The target is a DUF3887 domain-containing protein from an unclassified Colwellia.

Target sequence: MKKINNIIAISIAALLLSACSNPQDDAVTIASKVCKNIKRGYFAEMDKYALKSVYEDQMDENVPSFGRSLLRTIRKEYNCEIREVKANDDESTFKVYFVKFPKLTIQETENGFKAIKIGSELSNLKFKFE

Starting minibinder sequence: DLKKFLRILKAMLKGEDELYKFLEAAVKHAKNNEEEREGFREILRKMVGEDPDKYSFSSEEDVKKMAQLIKDYIFNKGLQ

Backbone model:
Amino acid sequence: MKKINNIIAISIAALLLSACSNPQDDAVTIASKVCKNIKRGYFAEMDKYALKSVYEDQMDENVPSFGRSLLRTIRKEYNCEIREVKANDDESTFKVYFVKFPKLTIQETENGFKAIKIGSELSNLKFKFE
Amino acid sequence: DLKKFLRILKAMLKGEDELYKFLEAAVKHAKNNEEEREGFREILRKMVGEDPDKYSFSSEEDVKKMAQLIKDYIFNKGLQ
Repeated sequence: MKKINNIIAISIAALLLSACSNPQDDAVTIASKVCKNIKRGYFAEMDKYALKSVYEDQMDENVPSFGRSLLRTIRKEYNCEIREVKANDDESTFKVYFVKFPKLTIQETENGFKAIKIGSELSNLKFKFE
Repeated sequence: DLKKFLRILKAMLKGEDELYKFLEAAVKHAKNNEEEREGFREILRKMVGEDPDKYSFSSEEDVKKMAQLIKDYIFNKGLQ
């Protein structure tokens, strides 16, 4: 009778899969997802892309009912096309500037890049209400 | 609360001009929406300290004045 010893292939040998993407491309992807989700009012998976402080105040549950349609009207005017990206020296933090959306600060975390701050830098908006 | 809502508007809109343009359009729109009218009346009464009964949502002049008062409160009077 032959006993087979299983090699416990604990892949703890650090296979650092440096399948390295460009940090700027990763930051831009996150920034675009944050903008598009806020524009569409989709918040269900935003914790993957941003700190709560970036989006929580805009969720319908945190806005007075009369204000919800007003915020949606502002969101309709957003344009998530990116016009400029600025990196810090070690490419751990990016400022992403959109055509018509507040500036985002994207920072590397343990779980990848996330939006940590939303600022204001908007161009001319035109509002049309139904 | 109303103070938090006004802070959100300030953060979403850059500068006094964009805020005024938004507020003018929104107050004008409230002519056709009772809930929005009551929301702006509450802002005027509770935040700005104005009697909303002095203003008509059907008057273009009054719409502009209400928008200006709310914009001035947001930028000049204590919404920090």

Every structure and binding effect described here is computed, not measured.

## Position 13

Is threonine in place of the binder's Leu13 a good idea or a bad one? A bad one by the prediction: binding drops, and the parent sequence stays. Leu13, in the first helix, rests against the target's Ile74 and Phe127, whereas the mutant has no reliable binding pose. Threonine is shorter and partly polar, so it probably covers this oily patch poorly.

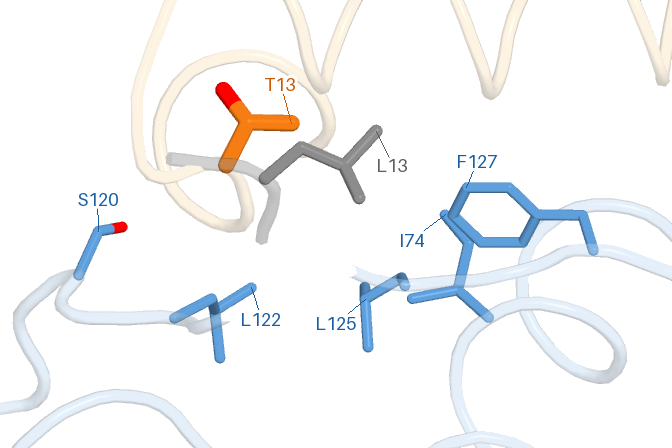
Threonine in place of Leu13, overlaid on the parent's pose near target Ile74 and Phe127, with the old side chain gray, the new one orange and target residues blue. The close-ups each come from a single predicted structure, whose polar contacts are dashed; the description keeps to bonds found in a majority of the models.

## Position 18

With valine in place of the binder's Glu18, does predicted binding go down? No, it stays about level, and the parent is kept. Glu18, in the second helix, only grazes the target loop from Leu122 to Phe127, and valine merely brushes those two residues. Apparently there is little to lose and little gained.

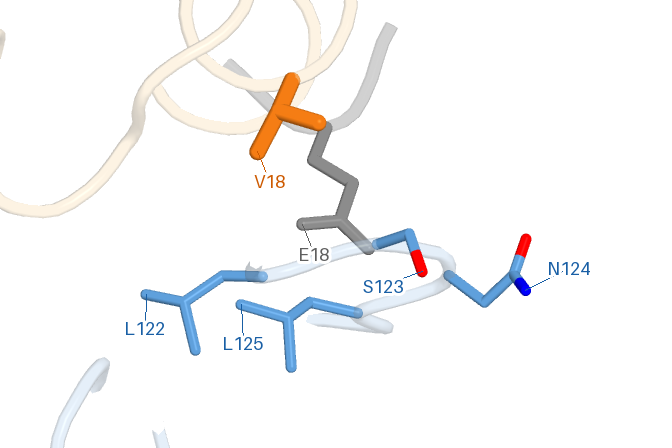
Valine in place of Glu18, beside target Leu122 to Leu125.

## Positions 10 and 35

What happens when the binder carries leucine in place of Lys10 and tyrosine in place of Glu35? Predicted binding deteriorates. Lys10 has no lasting target contact, but Glu35, in the third helix, hydrogen-bonds to target Ser65 and lies against Phe66. The mutant cannot be placed with confidence. A bulky ring may disrupt that polar contact, though either substitution could be responsible.

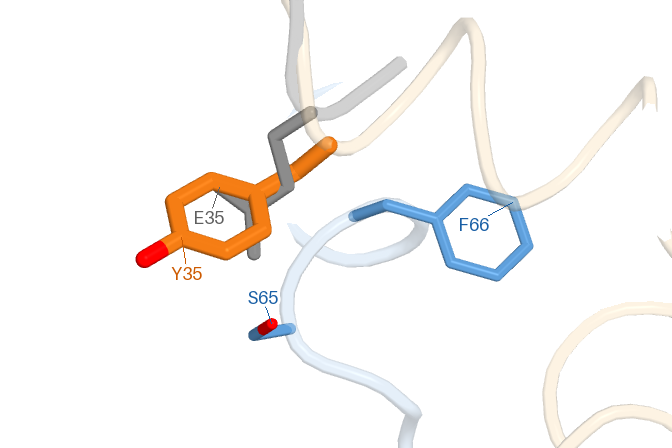
Tyrosine in place of Glu35, overlaid on the parent's pose by target Ser65 and Phe66.

## Position 22

Does the mutant with methionine in place of Phe22 lose affinity? Yes, it is predicted to. From the second helix, Phe22 meets the target's Leu70, Ile74, Phe127 and Phe129, and with methionine no convincing pose emerges. Both are hydrophobic, which suggests that the broad, rigid shape of the ring matters too.

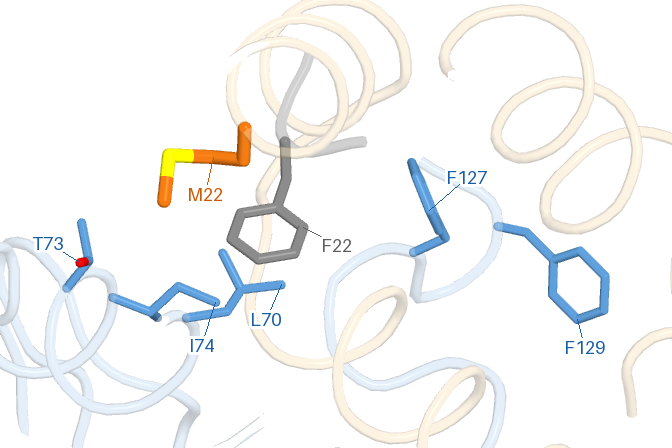
Methionine in place of Phe22, among target Leu70, Ile74, Phe127 and Phe129.

## Positions 14 and 26

Does threonine in place of Lys14, with leucine in place of Ala26, sacrifice binding strength? Yes, in the model it does, and the pose becomes uncertain. The binder's loop residue Lys14 lies along target Ser120 and Glu121, while Ala26, in the second helix, touches target Phe129. Threonine may fall short, or leucine may crowd the ring.

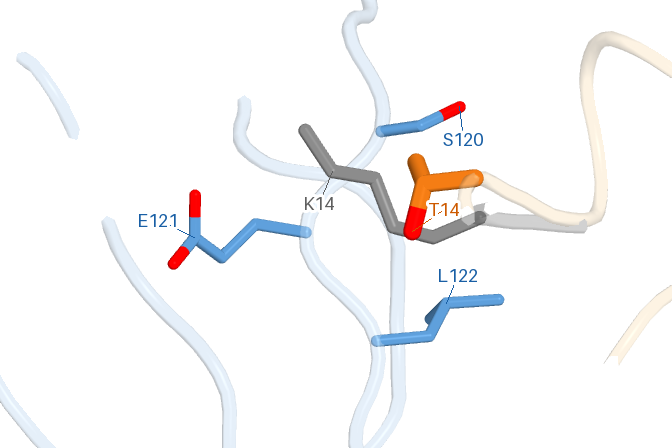
Threonine in place of Lys14, overlaid on the parent's pose near target Ser120, Glu121 and Leu122.

## Positions 5, 13 and 26

Is it a good idea to put isoleucine in place of Phe5, tyrosine in place of Leu13 and arginine in place of Ala26? Apparently not: predicted binding falls. Phe5, in the first helix, spreads over the target's Val63, Pro64, Phe66, Gly67, Leu70 and Leu71. The other two substitutions bring larger, more polar groups to hydrophobic contacts. With three changes and no dependable pose, the cause stays open.

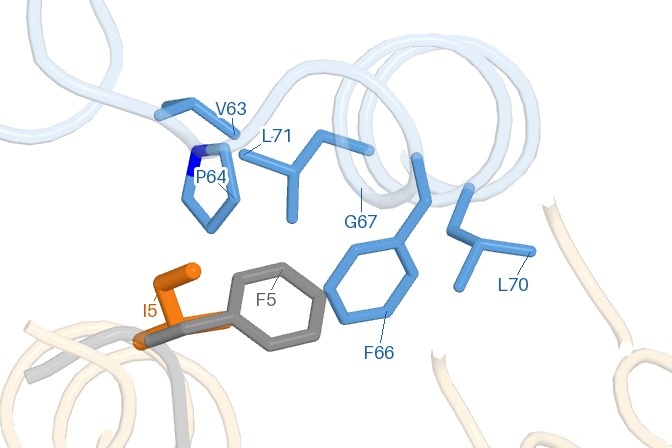
Isoleucine in place of Phe5, overlaid on the parent's pose near target Val63, Phe66 and Leu71.

## Position 40

With isoleucine in place of the binder's Phe40, does computed binding go down? Yes, it does. Phe40 reaches from the third helix to target Leu70, and the mutant finds no settled pose. Isoleucine may lack the reach, or the ring may also brace the binder's own helices.

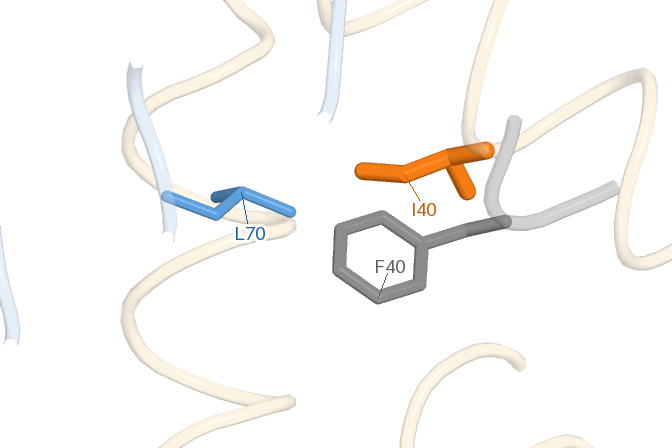
Isoleucine in place of Phe40, next to target Leu70.

## Position 9

What happens when the binder carries alanine in place of Leu9? Binding is predicted to weaken, leaving no trustworthy pose. Leu9, in the first helix, only skims target Leu71 and Ile74, so direct contacts hardly explain the loss. Its bulk may support neighboring binder side chains.

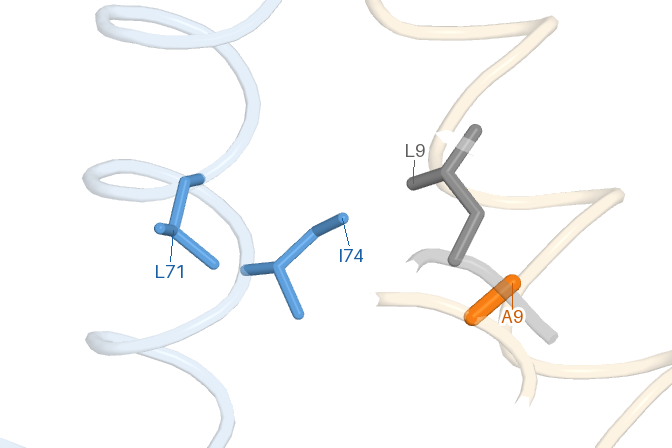
Alanine in place of Leu9, near target Leu71 and Ile74.

## Position 26

Does the mutant with phenylalanine in place of Ala26 lose affinity? Yes, modelled affinity falls, and the pose is unresolved. Alanine already touches target Phe129, so a ring probably has no room. Crowding would also fit the earlier mutants carrying leucine or arginine here, although those had other substitutions.

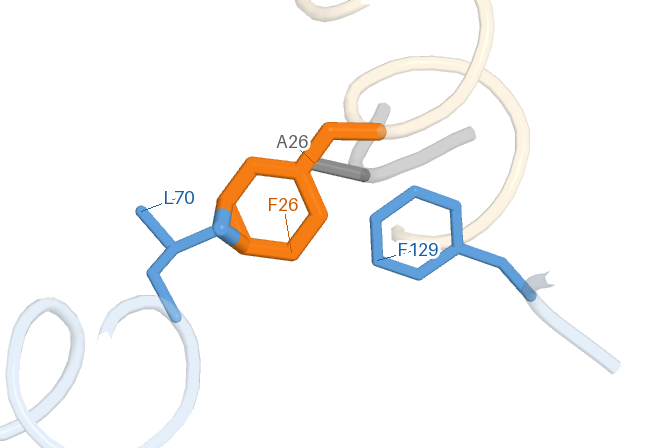
Phenylalanine in place of Ala26, by target Leu70 and Phe129.

## Positions 12, 13 and 22

Do glutamine in place of Met12, alanine in place of Leu13 and methionine in place of Phe22 sacrifice strength? Yes, predicted strength drops, with no clear pose. All three original residues touch target Ile74, and Met12, in the first helix, also meets Gln58 and Leu71. The mutant likely thins this hydrophobic cover, though methionine at 22 lowers the prediction even alone.

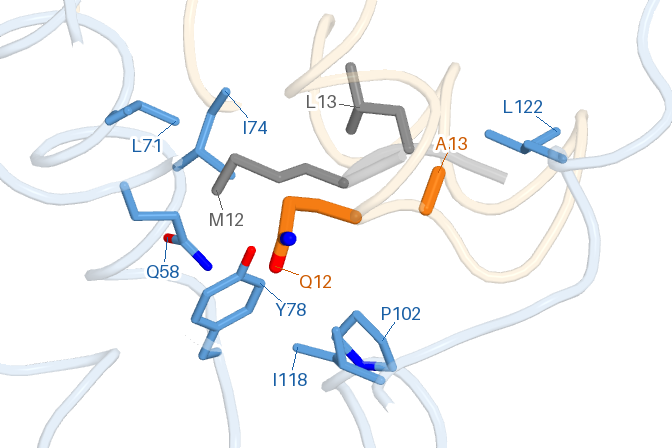
Glutamine in place of Met12 and alanine in place of Leu13, near target Gln58, Leu71 and Ile74.

## Positions 9 and 11

Lysine in place of Leu9 and valine in place of Ala11: good idea or bad? Bad, as computed; binding drops sharply and no pose is credible. In the parent, Ala11 just grazes target Ser120. Lysine brings a charge near target Leu71 and Ile74, and valine suits a helix less well than alanine. Either could contribute.

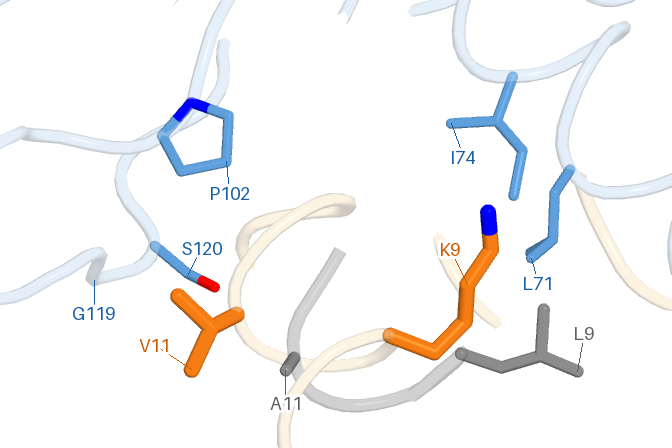
Lysine in place of Leu9 and valine in place of Ala11, overlaid on the parent's pose near target Leu71, Ile74 and Ser120.

## Positions 18 and 36

With asparagine in place of Glu18 and glutamine in place of Glu36, does predicted binding go down? No, it rises greatly, and this mutant becomes the parent sequence. Where glutamate only grazed the target loop, Asn18 hydrogen-bonds to the backbone of Leu122, Ser123 and Leu125. In the third helix, Gln36 trades a hydrogen bond to target Ser69 for one to the backbone of Phe66, and nestles against Phe66 and Leu70.

Amides can donate hydrogen bonds to backbone carbonyls, which charged glutamate and valine cannot. That plausibly explains the gain, though the two substitutions cannot be credited separately. The binder's Asp1 also gains a backbone hydrogen bond with target Asn62.

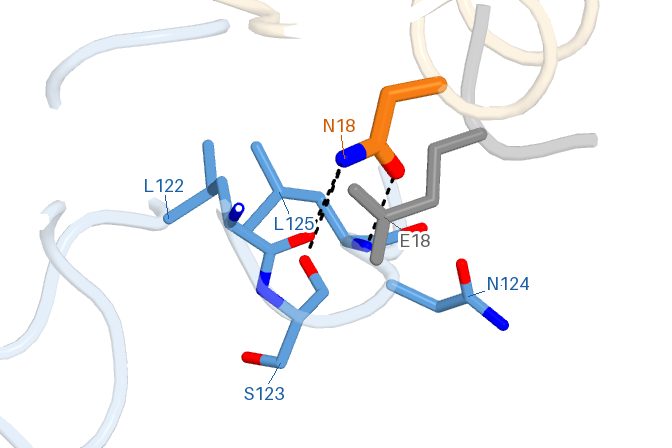
Asparagine in place of Glu18, beside target Leu122, Ser123, Asn124 and Leu125.

## Positions 12 and 36

What happens when the binder carries glutamine in place of Met12 and leucine in place of Gln36? Predicted binding declines, so the parent stays. Met12 now lies against target Gln58, Ile74, Arg75 and Tyr78. Glutamine keeps the backbone hydrogen bond to Tyr78 but packs only against Leu71. Leu36 still touches target Phe66 and Leu70, but its side chain cannot hydrogen-bond. Both losses may matter.

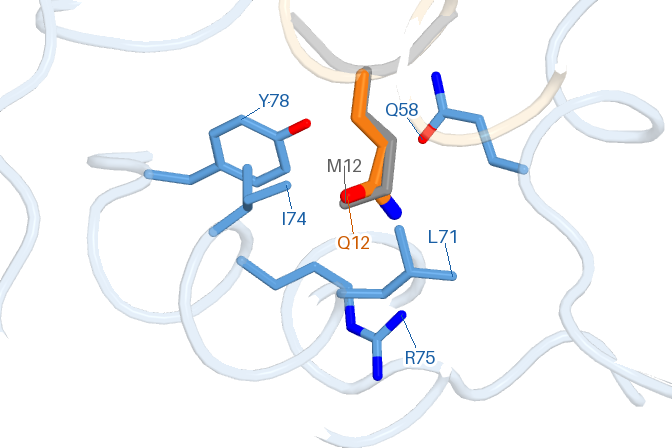
Glutamine in place of Met12, among target Gln58, Leu71, Ile74, Arg75 and Tyr78.

## Position 12

Does the mutant with leucine in place of Met12 lose affinity? No, it gains predicted affinity and becomes the parent sequence. Leucine keeps the same target partners and the backbone bond to Tyr78. Elsewhere, binder Gln36 picks up a hydrogen bond to target Ser69, and binder Lys14 leaves target Glu121. The contacts do not clearly explain the gain; perhaps leucine, hydrophobic but less flexible than methionine, pays less to settle in.

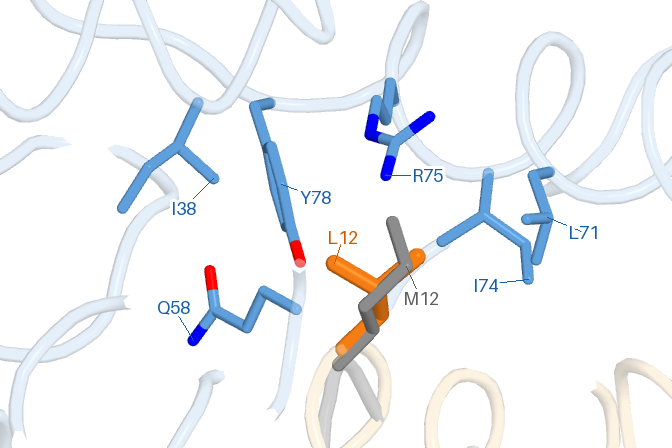
Leucine in place of Met12, among target Gln58, Ile74, Arg75 and Tyr78.

## Positions 2 and 11

Does lysine in place of Leu2, with proline in place of Ala11, sacrifice strength? Yes, a great deal in the prediction, and the mutant has no reliable pose. Leu2, just before the first helix, covers target Phe66, and Ala11 now touches target Asp57. Lysine puts a charge by the ring, while proline lacks the backbone hydrogen a helix needs and may bend it.

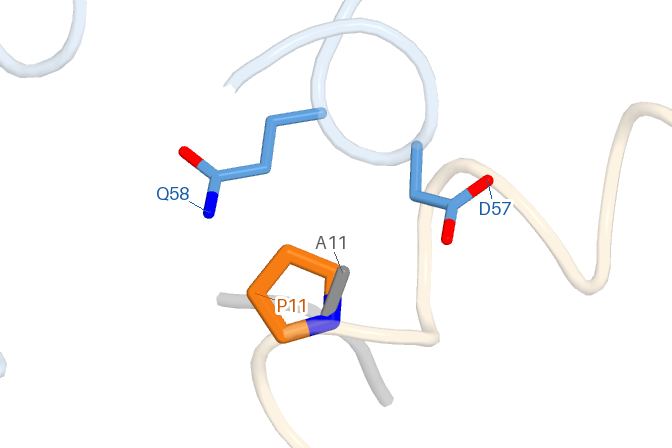
Proline in place of Ala11, overlaid on the parent's pose near target Asp57 and Gln58.

## Positions 5 and 22

Is valine in place of Phe5, with threonine in place of Phe22, a good idea? Not by the prediction: binding falls steeply. Val5 reaches only target Pro64 and Gly67, giving up Val63, Phe66, Leu70 and Leu71. Thr22 keeps target Ile74 and Phe127 but loses Leu70 and Phe129. Shrinking both side chains seems to loosen the wider interface, since binder Leu2 leaves Phe66 and Asn18 loses its bonds to target Ser123 and Leu125.

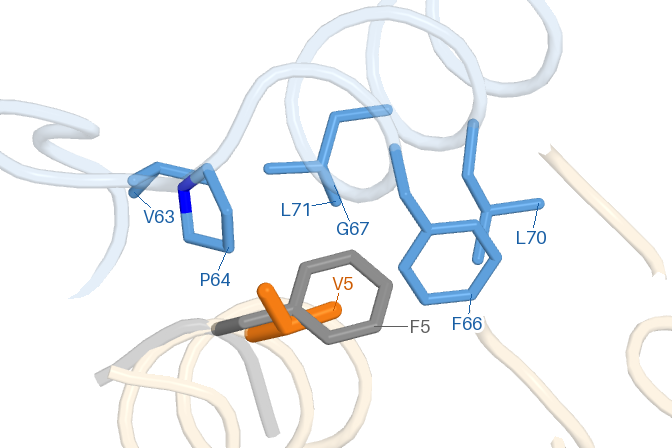
Valine in place of Phe5, near target Val63, Pro64, Phe66 and Gly67.

## Positions 5, 8 and 9

With leucine in place of Phe5, alanine in place of Ile8 and isoleucine in place of Leu9, does predicted binding go down? No, it goes up, and all three substitutions pass into the parent sequence. Leu5 holds target Val63, Phe66, Gly67 and Leu71, releasing only Leu70. Ala8 keeps target Leu71 but gives up Gln58, Met59 and Asp60, while Ile9 makes firm contact with target Ile74.

The binder's Lys4 also gains a hydrogen bond to the backbone of target Glu56, and Leu12 reaches target Leu71, although Gln36 loses its bond to Ser69. A slimmer helix face may seat more closely, but no one substitution can take the credit.

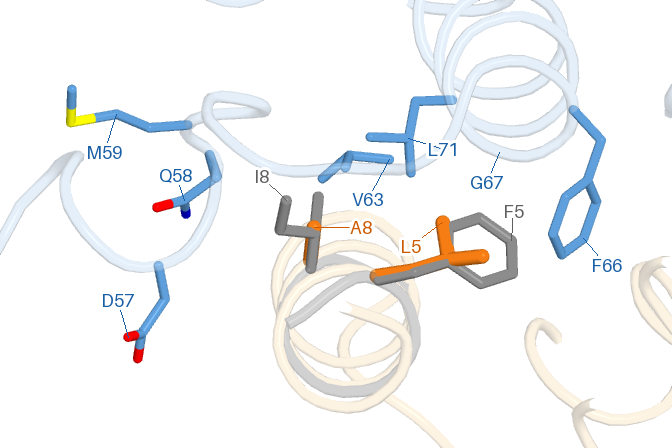
Leucine in place of Phe5 and alanine in place of Ile8, near target Met59, Val63, Phe66 and Leu71.

## Positions 4 and 14

What happens when the binder carries leucine in place of Lys4 and alanine in place of Lys14? Predicted binding deteriorates badly. Lys4, in the first helix, hydrogen-bonds to the backbone of target Glu56, Asp57 and Met59, whereas leucine only touches Asn62. Ala14 stays against the target loop but loses Ile118 and the hydrogen bond to the backbone of Gly119. Both sites probably favor a long hydrogen-bond donor, and a new salt bridge from binder Arg7 to target Asp57 does not compensate.

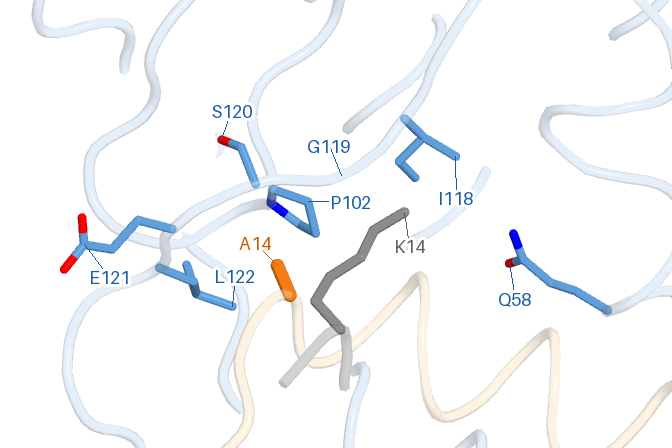
Alanine in place of Lys14, near target Pro102, Ile118, Gly119 and Ser120.

## Positions 1 and 8

Does the mutant with glutamate in place of Asp1 and arginine in place of Ala8 lose affinity? Yes, the predicted loss is large, and the parent stays. Arg8 adds a salt bridge to target Asp57 and a hydrogen bond to the backbone of Met59. But binder Lys4 loses its bonds to target Glu56 and Met59, and Glu1 lacks the backbone bond Asp1 makes with target Asn62. Arginine may be competing with Lys4 for one site, so new contacts need not mean a net gain.

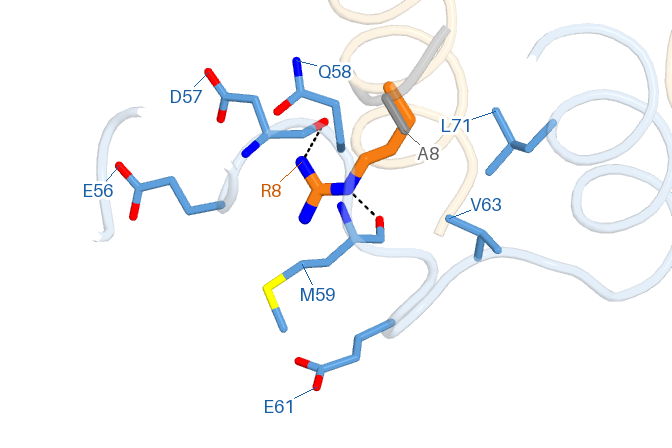
Arginine in place of Ala8, near target Glu56, Asp57, Met59 and Leu71.

## What the predictions favor

The best design carries the substitutions Leu5, Ala8, Ile9, Leu12, Asn18 and Gln36. It has a confidently modelled interface and is predicted to bind far better than the starting binder.

Final sequence: DLKKLLRAIKALLKGEDNLYKFLEAAVKHAKNNEEQREGFREILRKMVGEDPDKYSFSSEEDVKKMAQLIKDYIFNKGLQ

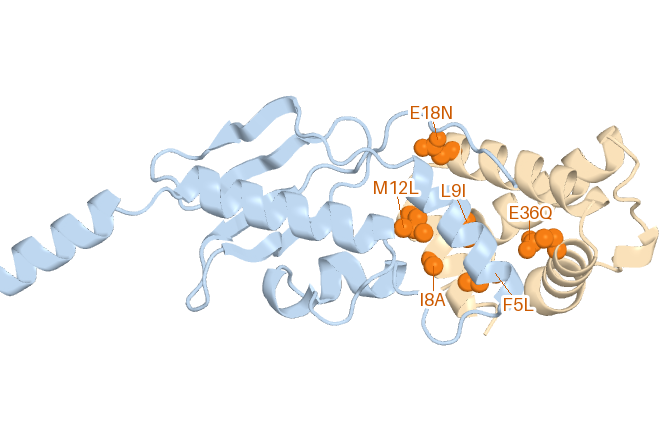
The whole final complex, with the target pale blue, the binder pale orange and the side chains that differ from the start as orange spheres.

The predictions favor close hydrophobic cover of the target's Phe66, Leu70, Leu71, Ile74, Phe127 and Phe129. The binder supplies it with leucines at 2, 5, 12 and 13, isoleucines at 9 and 43, and phenylalanines at 22 and 40, while alanines at 8 and 26 suit tight spaces.

Around that core, they favor hydrogen-bond donors facing exposed target backbone: binder Lys4 at Glu56, Asp57 and Met59, Lys14 at Gly119, Asn18 at Leu122, Ser123 and Leu125, and Gln36 at Phe66. This evidence comes from combined substitutions, so each position's share is uncertain.

They argue against shrinking binder positions 9, 13, 22 or 40 and against bulk at 26. More tentatively, they disfavor polar or charged groups in the hydrophobic patch, proline within the first helix, and new contacts that displace existing backbone hydrogen bonds.